# Tuning a minibinder against a UTRA domain

The target is a UTRA domain-containing protein from Gammaproteobacteria: MLRTRVGAPAKAAAALGLAEGDEVIKLRRLRLLNGSPVSLETTYIPPRFLPEPAELEHSLYALWQSRGIVPEDKHFLLKAVSCSDEVAELLNVPCGAPLLHIIQTSRNAQGEALEFSDILCRSDVYEFEVNG

The 66-residue starting binder is: LTYRIRLELTDDLHLILYIIRVDDDGNEEVVARERFEPDGKTHRVRYDLEDSNGKVRTVTIEVVYN

Folding the sequences together gives this model.
Amino acid sequence: MLRTRVGAPAKAAAALGLAEGDEVIKLRRLRLLNGSPVSLETTYIPPRFLPEPAELEHSLYALWQSRGIVPEDKHFLLKAVSCSDEVAELLNVPCGAPLLHIIQTSRNAQGEALEFSDILCRSDVYEFEVNG
Amino acid sequence: LTYRIRLELTDDLHLILYIIRVDDDGNEEVVARERFEPDGKTHRVRYDLEDSNGKVRTVTIEVVYN
Repeated sequence: MLRTRVGAPAKAAAALGLAEGDEVIKLRRLRLLNGSPVSLETTYIPPRFLPEPAELEHSLYALWQSRGIVPEDKHFLLKAVSCSDEVAELLNVPCGAPLLHIIQTSRNAQGEALEFSDILCRSDVYEFEVNG
Repeated sequence: LTYRIRLELTDDLHLILYIIRVDDDGNEEVVARERFEPDGKTHRVRYDLEDSNGKVRTVTIEVVYN
């Protein structure tokens, strides 16, 4: 997992209710299923919801649950896209293969945006969980 | 108790969305199934799902498939 502090890109800033360039935490992860790459996930988080990114050891949602931060409302935008050469190499799929492009935003009960996630996933294997 | 969203892209390029309830024993139940054509339109679907404590959580899915 890669963890960095960055200026929010325009789409993430809009989704998070921030100005473009505002500081956010960026998480980048290549997810595996049985040792095979299945998705590339980039997540942007307002610093107030992950002030110490180094404390994230395993699961963001498990950490949030332990701190009373609850993703109440999730929104997904799903697209079918053609795979770029770089992404094809990372996901071990043929160049031009169709992928699922998933844009996910989660909000707490107060309507505050907790995350903006950009996910490129193999079309045959995507699963995610809704937890309390 | 958890829920999963499972996506399937069919050979004829339809997108199938599954909402799956998974109990603490790992038993799966499909509670919703939606099919989308590549029409380039925004389709908005919303589900109110219970967690293990009986609390309702809203999942909104906005699908754009072209």

The binder pairs backbone to backbone with two stretches of the target. Its strand 1 runs along target residues Y126 to V130, and its strand 5 along E72 to L78. Binder side chains cover the target's hydrophobic F76, L78, L100 and F128, while salt bridges reach its E72 and E127. All structures and outcomes here are computed predictions, not measurements.

## 1. I5→E/L7→V

Both positions lie in binder strand 1, where I5 rests on the target's F76 and F128, and L7 on L78 and L100. Once these mutations are made, the predicted interaction is about as strong as before.

V7 still reaches both leucines, while E5 only grazes the aromatic rings, and both positions lose their backbone hydrogen bonds. The contacts don't explain why this costs so little. The starting design stays.

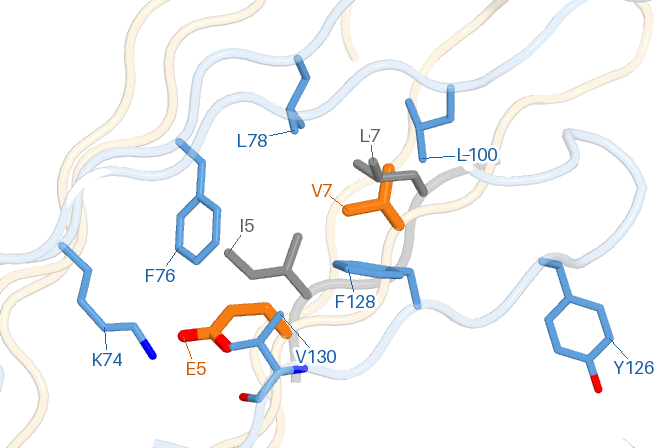
I5→E/L7→V near target F76, L78, L100 and F128, with old side chains gray, new ones orange and target residues blue. The close-ups each come from a single predicted structure, whose polar contacts are dashed; some don't hold up in repeat predictions, and the text doesn't count them.

## 2. R4→F/L7→Y

Binder R4 forms a salt bridge with target E127, and L7 touches the leucine pair. This candidate is predicted to be an equally good binder.

F4 lies against E127 without the charge pairing, and Y7 keeps only L100. That salt bridge seems dispensable, but neither mutation is kept.

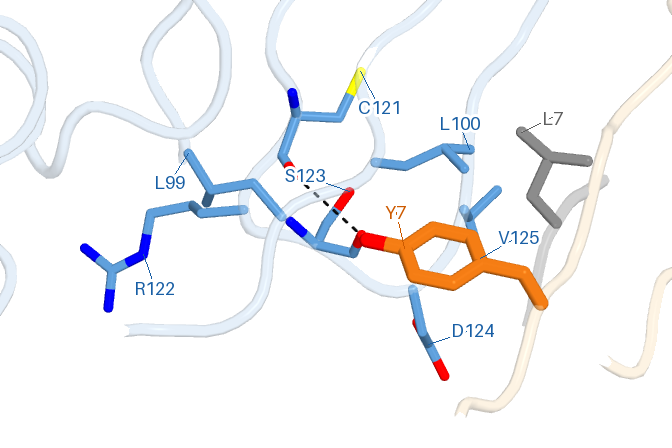
L7→Y beside target L100 and S123.

## 3. Y3→R/I5→V

Binder Y3 contacts target V130 and hydrogen-bonds to its backbone, while I5 covers F76 and F128. With these mutations, affinity will probably stay put.

R3 preserves the V130 contacts, plausibly because backbone pairing asks little of the side chain. The shorter V5 keeps F128 but loses F76. Elsewhere, binder E28 sits near the like-charged target E127. The starting design remains.

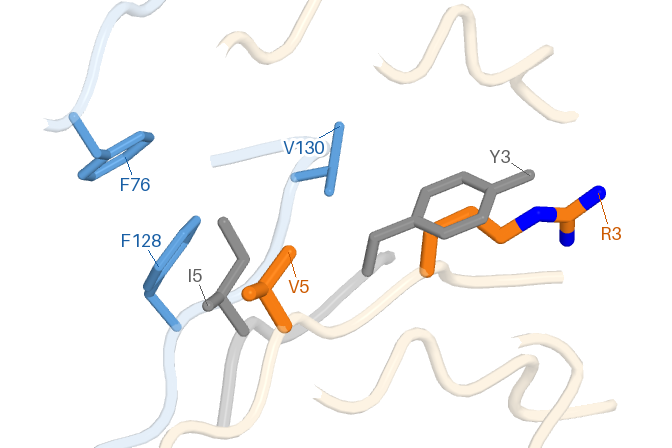
Y3→R/I5→V with target F76, F128 and V130.

## 4. T2→Y/R44→H

Binder T2 brushes target N131, and R44, in strand 4, has no steady target contact. In this variant, modelled recognition of the target is intact.

Y2 reaches E129 and N131, and H44 stays out of the interface. Extra contact at this edge apparently adds little, and the pair is dropped.

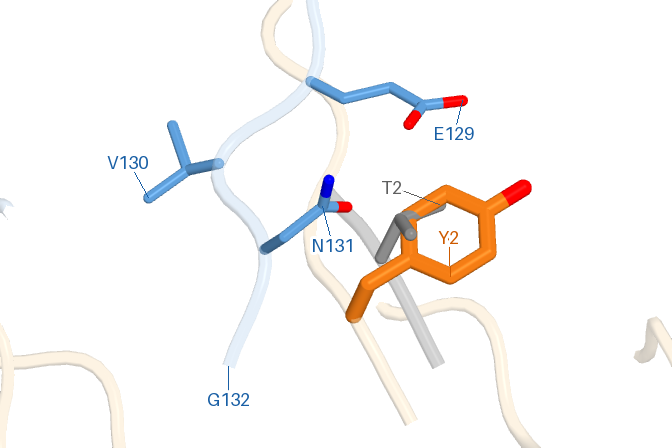
T2→Y near target E129 and N131.

## 5. R6→D/L7→R

Binder R6 makes a salt bridge with target E127, next to L7 on the hydrophobic patch. Once both are replaced, the predicted interaction is undermined.

The complex can't be modelled reliably, so there are no new contacts to read. D6 could repel E127, and R7 would bring charge to the leucines. Either might be responsible, and both are discarded.

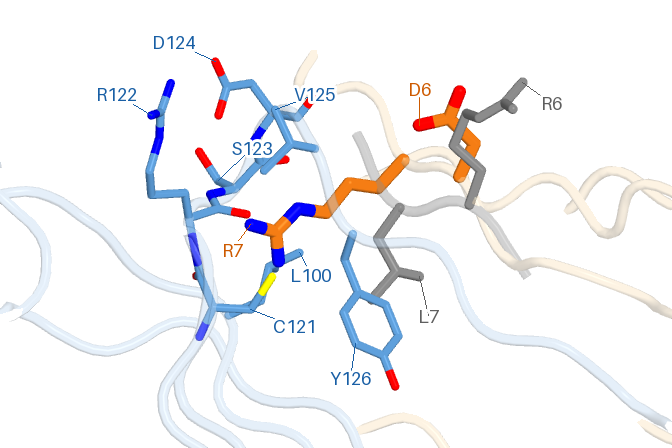
R6→D/L7→R laid onto the earlier design's pose, near target L100 and Y126.

## 6. R6→P/T60→V/E62→G

Besides R6, this changes binder T60 and E62 in strand 5, which touch target H75 and hydrogen-bond along the K74 to L78 backbone. The result is a weaker predicted binder.

Again the docking is uncertain. Proline lacks a backbone NH and glycine is very flexible, so both pairing strands may be destabilized. The starting design stands.

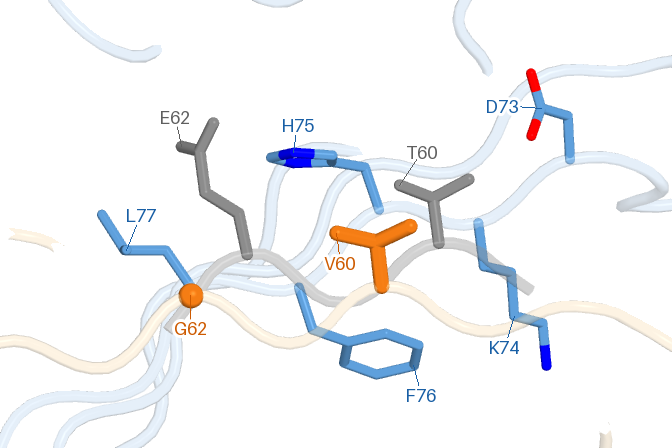
T60→V/E62→G beside target K74, H75, F76 and L77.

## 7. T2→S/T58→I

Binder T2 is marginal to the interface, while T58 in strand 5 makes backbone hydrogen bonds with target E72 and K74. With this pair, affinity will probably increase.

I58 keeps those bonds and adds contact with D73, while S2 makes no steady contact. Binder L7 gains F128, and L9 gains A80 and a backbone bond to S123. Isoleucine suits strands and may firm up the pairing, though it isn't tested alone. This becomes the best design so far.

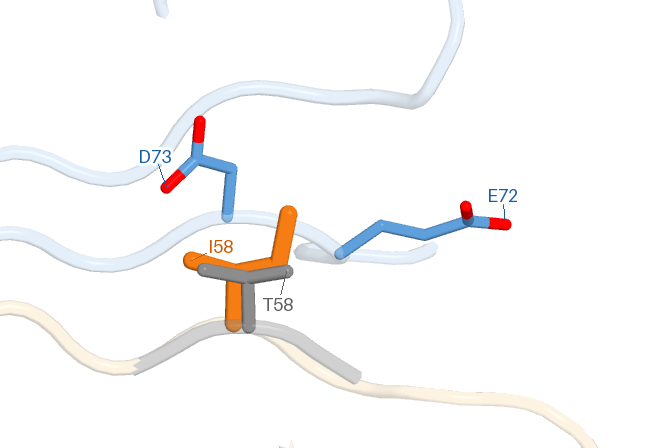
T58→I next to target E72 and D73.

## 8. I5→K/L7→F/L15→N

All three binder residues cover hydrophobic surface: I5 meets target F76, F128 and V130, L7 meets L78, L100, Y126 and F128, and L15, from strand 2, meets L78 and L100. In this variant, predicted recognition is far poorer.

No trustworthy binding mode emerges. Single replacements at 5 and 7 need not be ruinous, given candidates 1 to 3, so the likely problem is adding charge, bulk and polarity to one patch together. Candidate 7 stays.

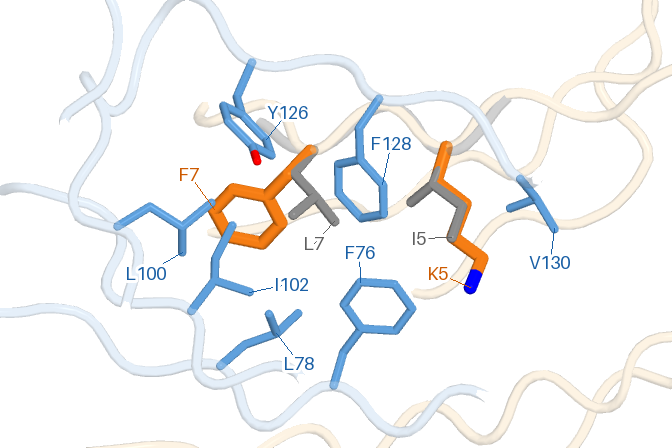
I5→K/L7→F laid onto the earlier design's pose, near target F76, L78, L100 and F128.

## 9. I5→M/R57→H

Binder I5 sits on target F76, F128 and V130, and R57 in strand 5 leans against E72. Once these mutations are made, the modelled interaction is strengthened.

M5 retains both aromatic rings and the F128 backbone bond, and H57 meets V130. Flexible methionine may fit the rings well, but some contacts disappear, including binder L7 with F128, so the cause is unclear. Both mutations are carried forward.

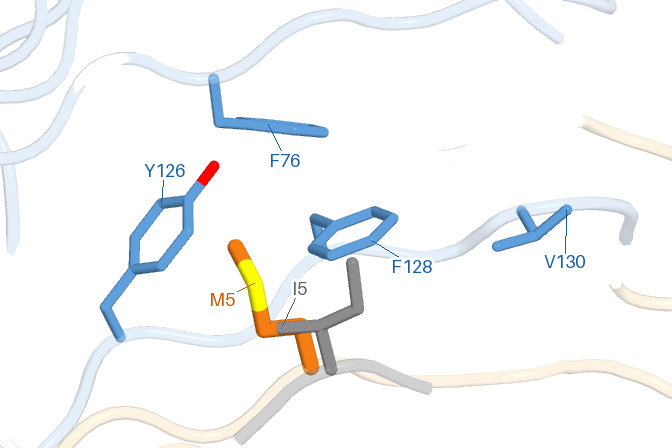
I5→M among target F76, F128 and V130.

## 10. E8→T/H57→Q

Binder E8 in strand 1 skims target S123, and H57 touches V130. The pair leaves the binder about equally good in the prediction.

T8 picks up V125, while Q57 makes only glancing contacts around E72 and N131. These changes may be minor or may cancel. Candidate 9 stays.

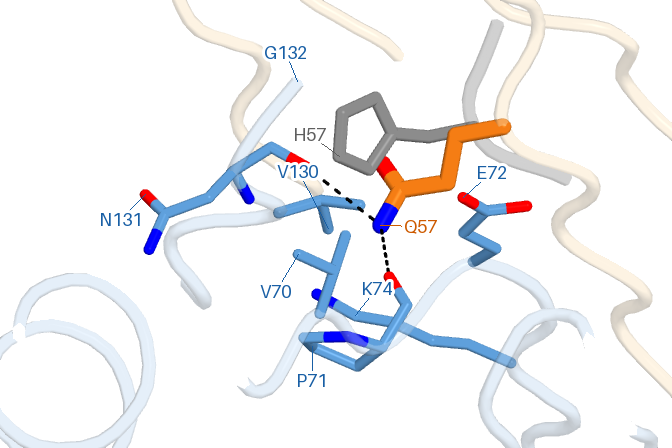
H57→Q near target E72, V130 and N131.

## 11. E8→K

Here binder E8, with its faint contact to target S123, changes alone. Affinity will probably increase.

K8 also only skims S123, so direct contacts don't explain the gain. Charge reversal near the target's acidic D124 might help, although removing the negative charge in candidate 10 brings no predicted benefit. K8 joins the best design so far.

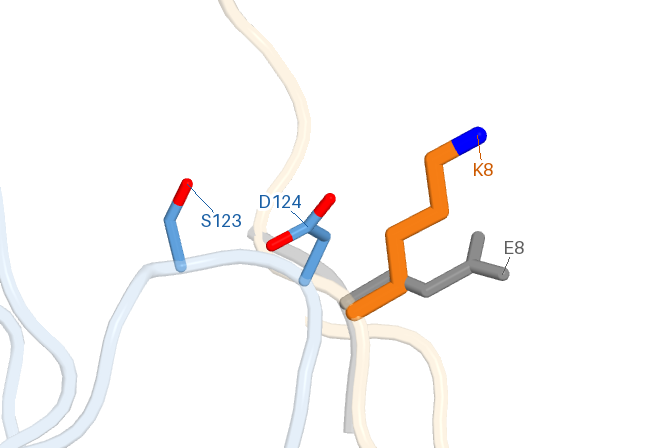
E8→K near target S123 and D124.

## 12. L15→V/E28→R/E50→P

Binder L15 rests on target L78 and L100, while E28 in strand 3 and E50 in strand 4 have no steady target contact. In this variant, predicted recognition is far better.

R28 forms a salt bridge with E127, putting a complementary charge where there was an acid. V15 largely withdraws from the leucines, and P50 stays clear of the target. Binder L7 regains F128 but loses Y126, and L9 meets P98. The bridge is an attractive explanation, but no candidate isolates it. All three are kept.

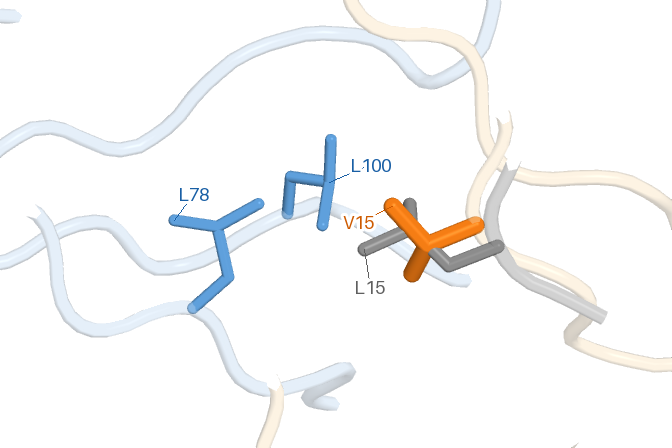
L15→V facing target L78 and L100.

## 13. V59→I

Binder V59 in strand 5 touches target F76. Once it is enlarged, the computed interaction is essentially preserved.

I59 additionally reaches K74 and V130, but valine apparently covers this spot well enough. Candidate 12 stays.

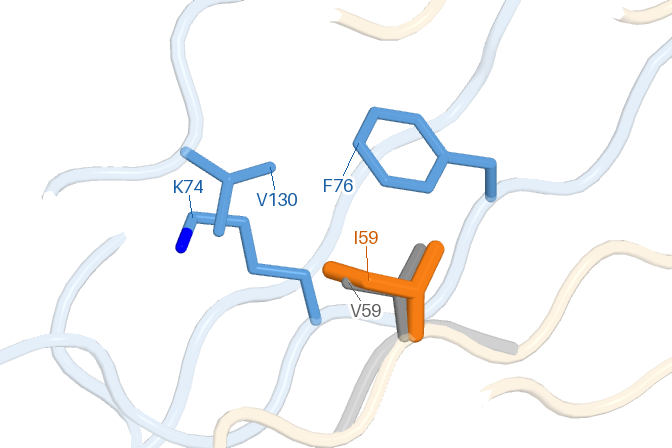
V59→I with target K74, F76 and V130.

## 14. S2→A/K8→R

Binder S2 grazes target N131, and K8 grazes L100 and S123. These mutations leave an equally good binder, by prediction.

A2 remains peripheral, and R8 lies against V125. Arginine retains the positive charge, which may be what matters at 8. Neither is adopted.

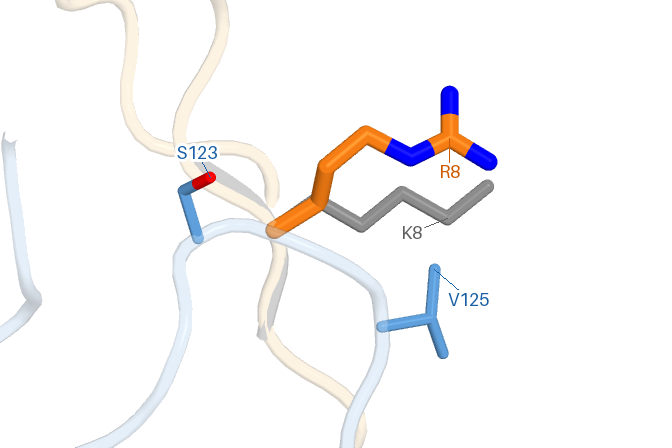
K8→R near target S123 and V125.

## 15. H57→R/I61→V

In binder strand 5, H57 now touches target N131, and I61 covers F76 and L78. With these mutations, affinity will probably stay put.

R57 contacts E72 and N131, and V61 keeps both hydrophobic partners. Restoring arginine costs nothing evident here, which hints that M5 matters more than H57 in candidate 9. Candidate 12 remains.

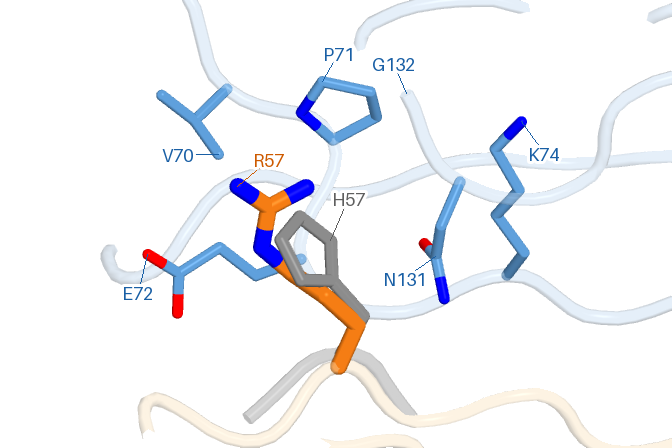
H57→R near target E72 and N131.

## 16. L13→M

Binder L13 in strand 2 lightly touches target A80 and P98. In this variant, modelled recognition is intact.

M13 only brushes A80, and binder L9 loses P98. The position seems too peripheral to matter much, and the mutation isn't kept.

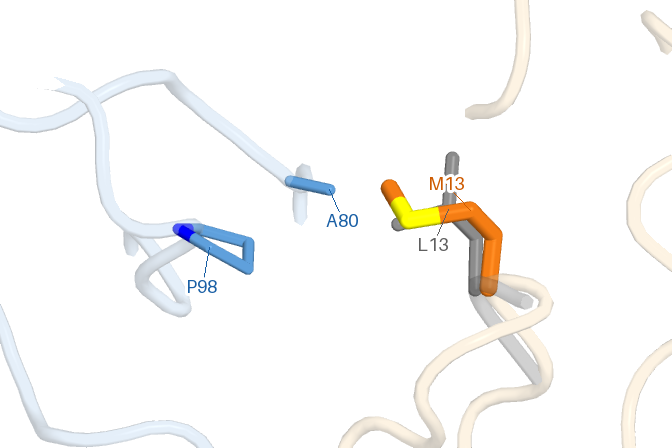
L13→M near target A80 and P98.

## The best design and what the target wants

Candidate 12 is the overall best, predicted to bind far better than the start through a confidently modelled interface. It carries T2→S/I5→M/E8→K/L15→V/E28→R/E50→P/R57→H/T58→I.

Its sequence is: LSYRMRLKLTDDLHVILYIIRVDDDGNREVVARERFEPDGKTHRVRYDLPDSNGKVHIVTIEVVYN

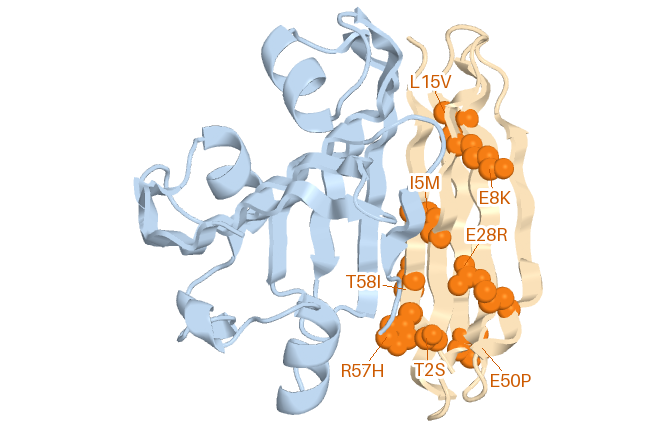
The whole final complex, with the target pale blue, the binder pale orange and side chains that differ from the start as orange spheres.

The predictions favor two well-formed binder strands pairing with target E72 to L78 and Y126 to V130. Strand-friendly residues such as I58 suit them, whereas proline at 6 together with glycine at 62 is best avoided.

They also favor hydrophobic side chains at binder 5, 7, 9, 59, 61 and 63, covering target F76, L78, A80, L100 and F128. Methionine at 5, leucine at 7 and 9, and valine or isoleucine at 59 and 61 fit, with a small valine at 15 nearby. Some substitution is tolerated, but combining charged, polar and bulky replacements on this patch fares badly.

Around the rim, the predictions favor positive charge: binder R6 and R28 for target E127, R4 for E129, K55 for E72, and lysine or arginine at 8. Binder positions 2, 13 and 57 look permissive. Avoid acids near E127, and be wary of losing R6, since both candidates that replace it, along with other residues, are predicted to bind more weakly.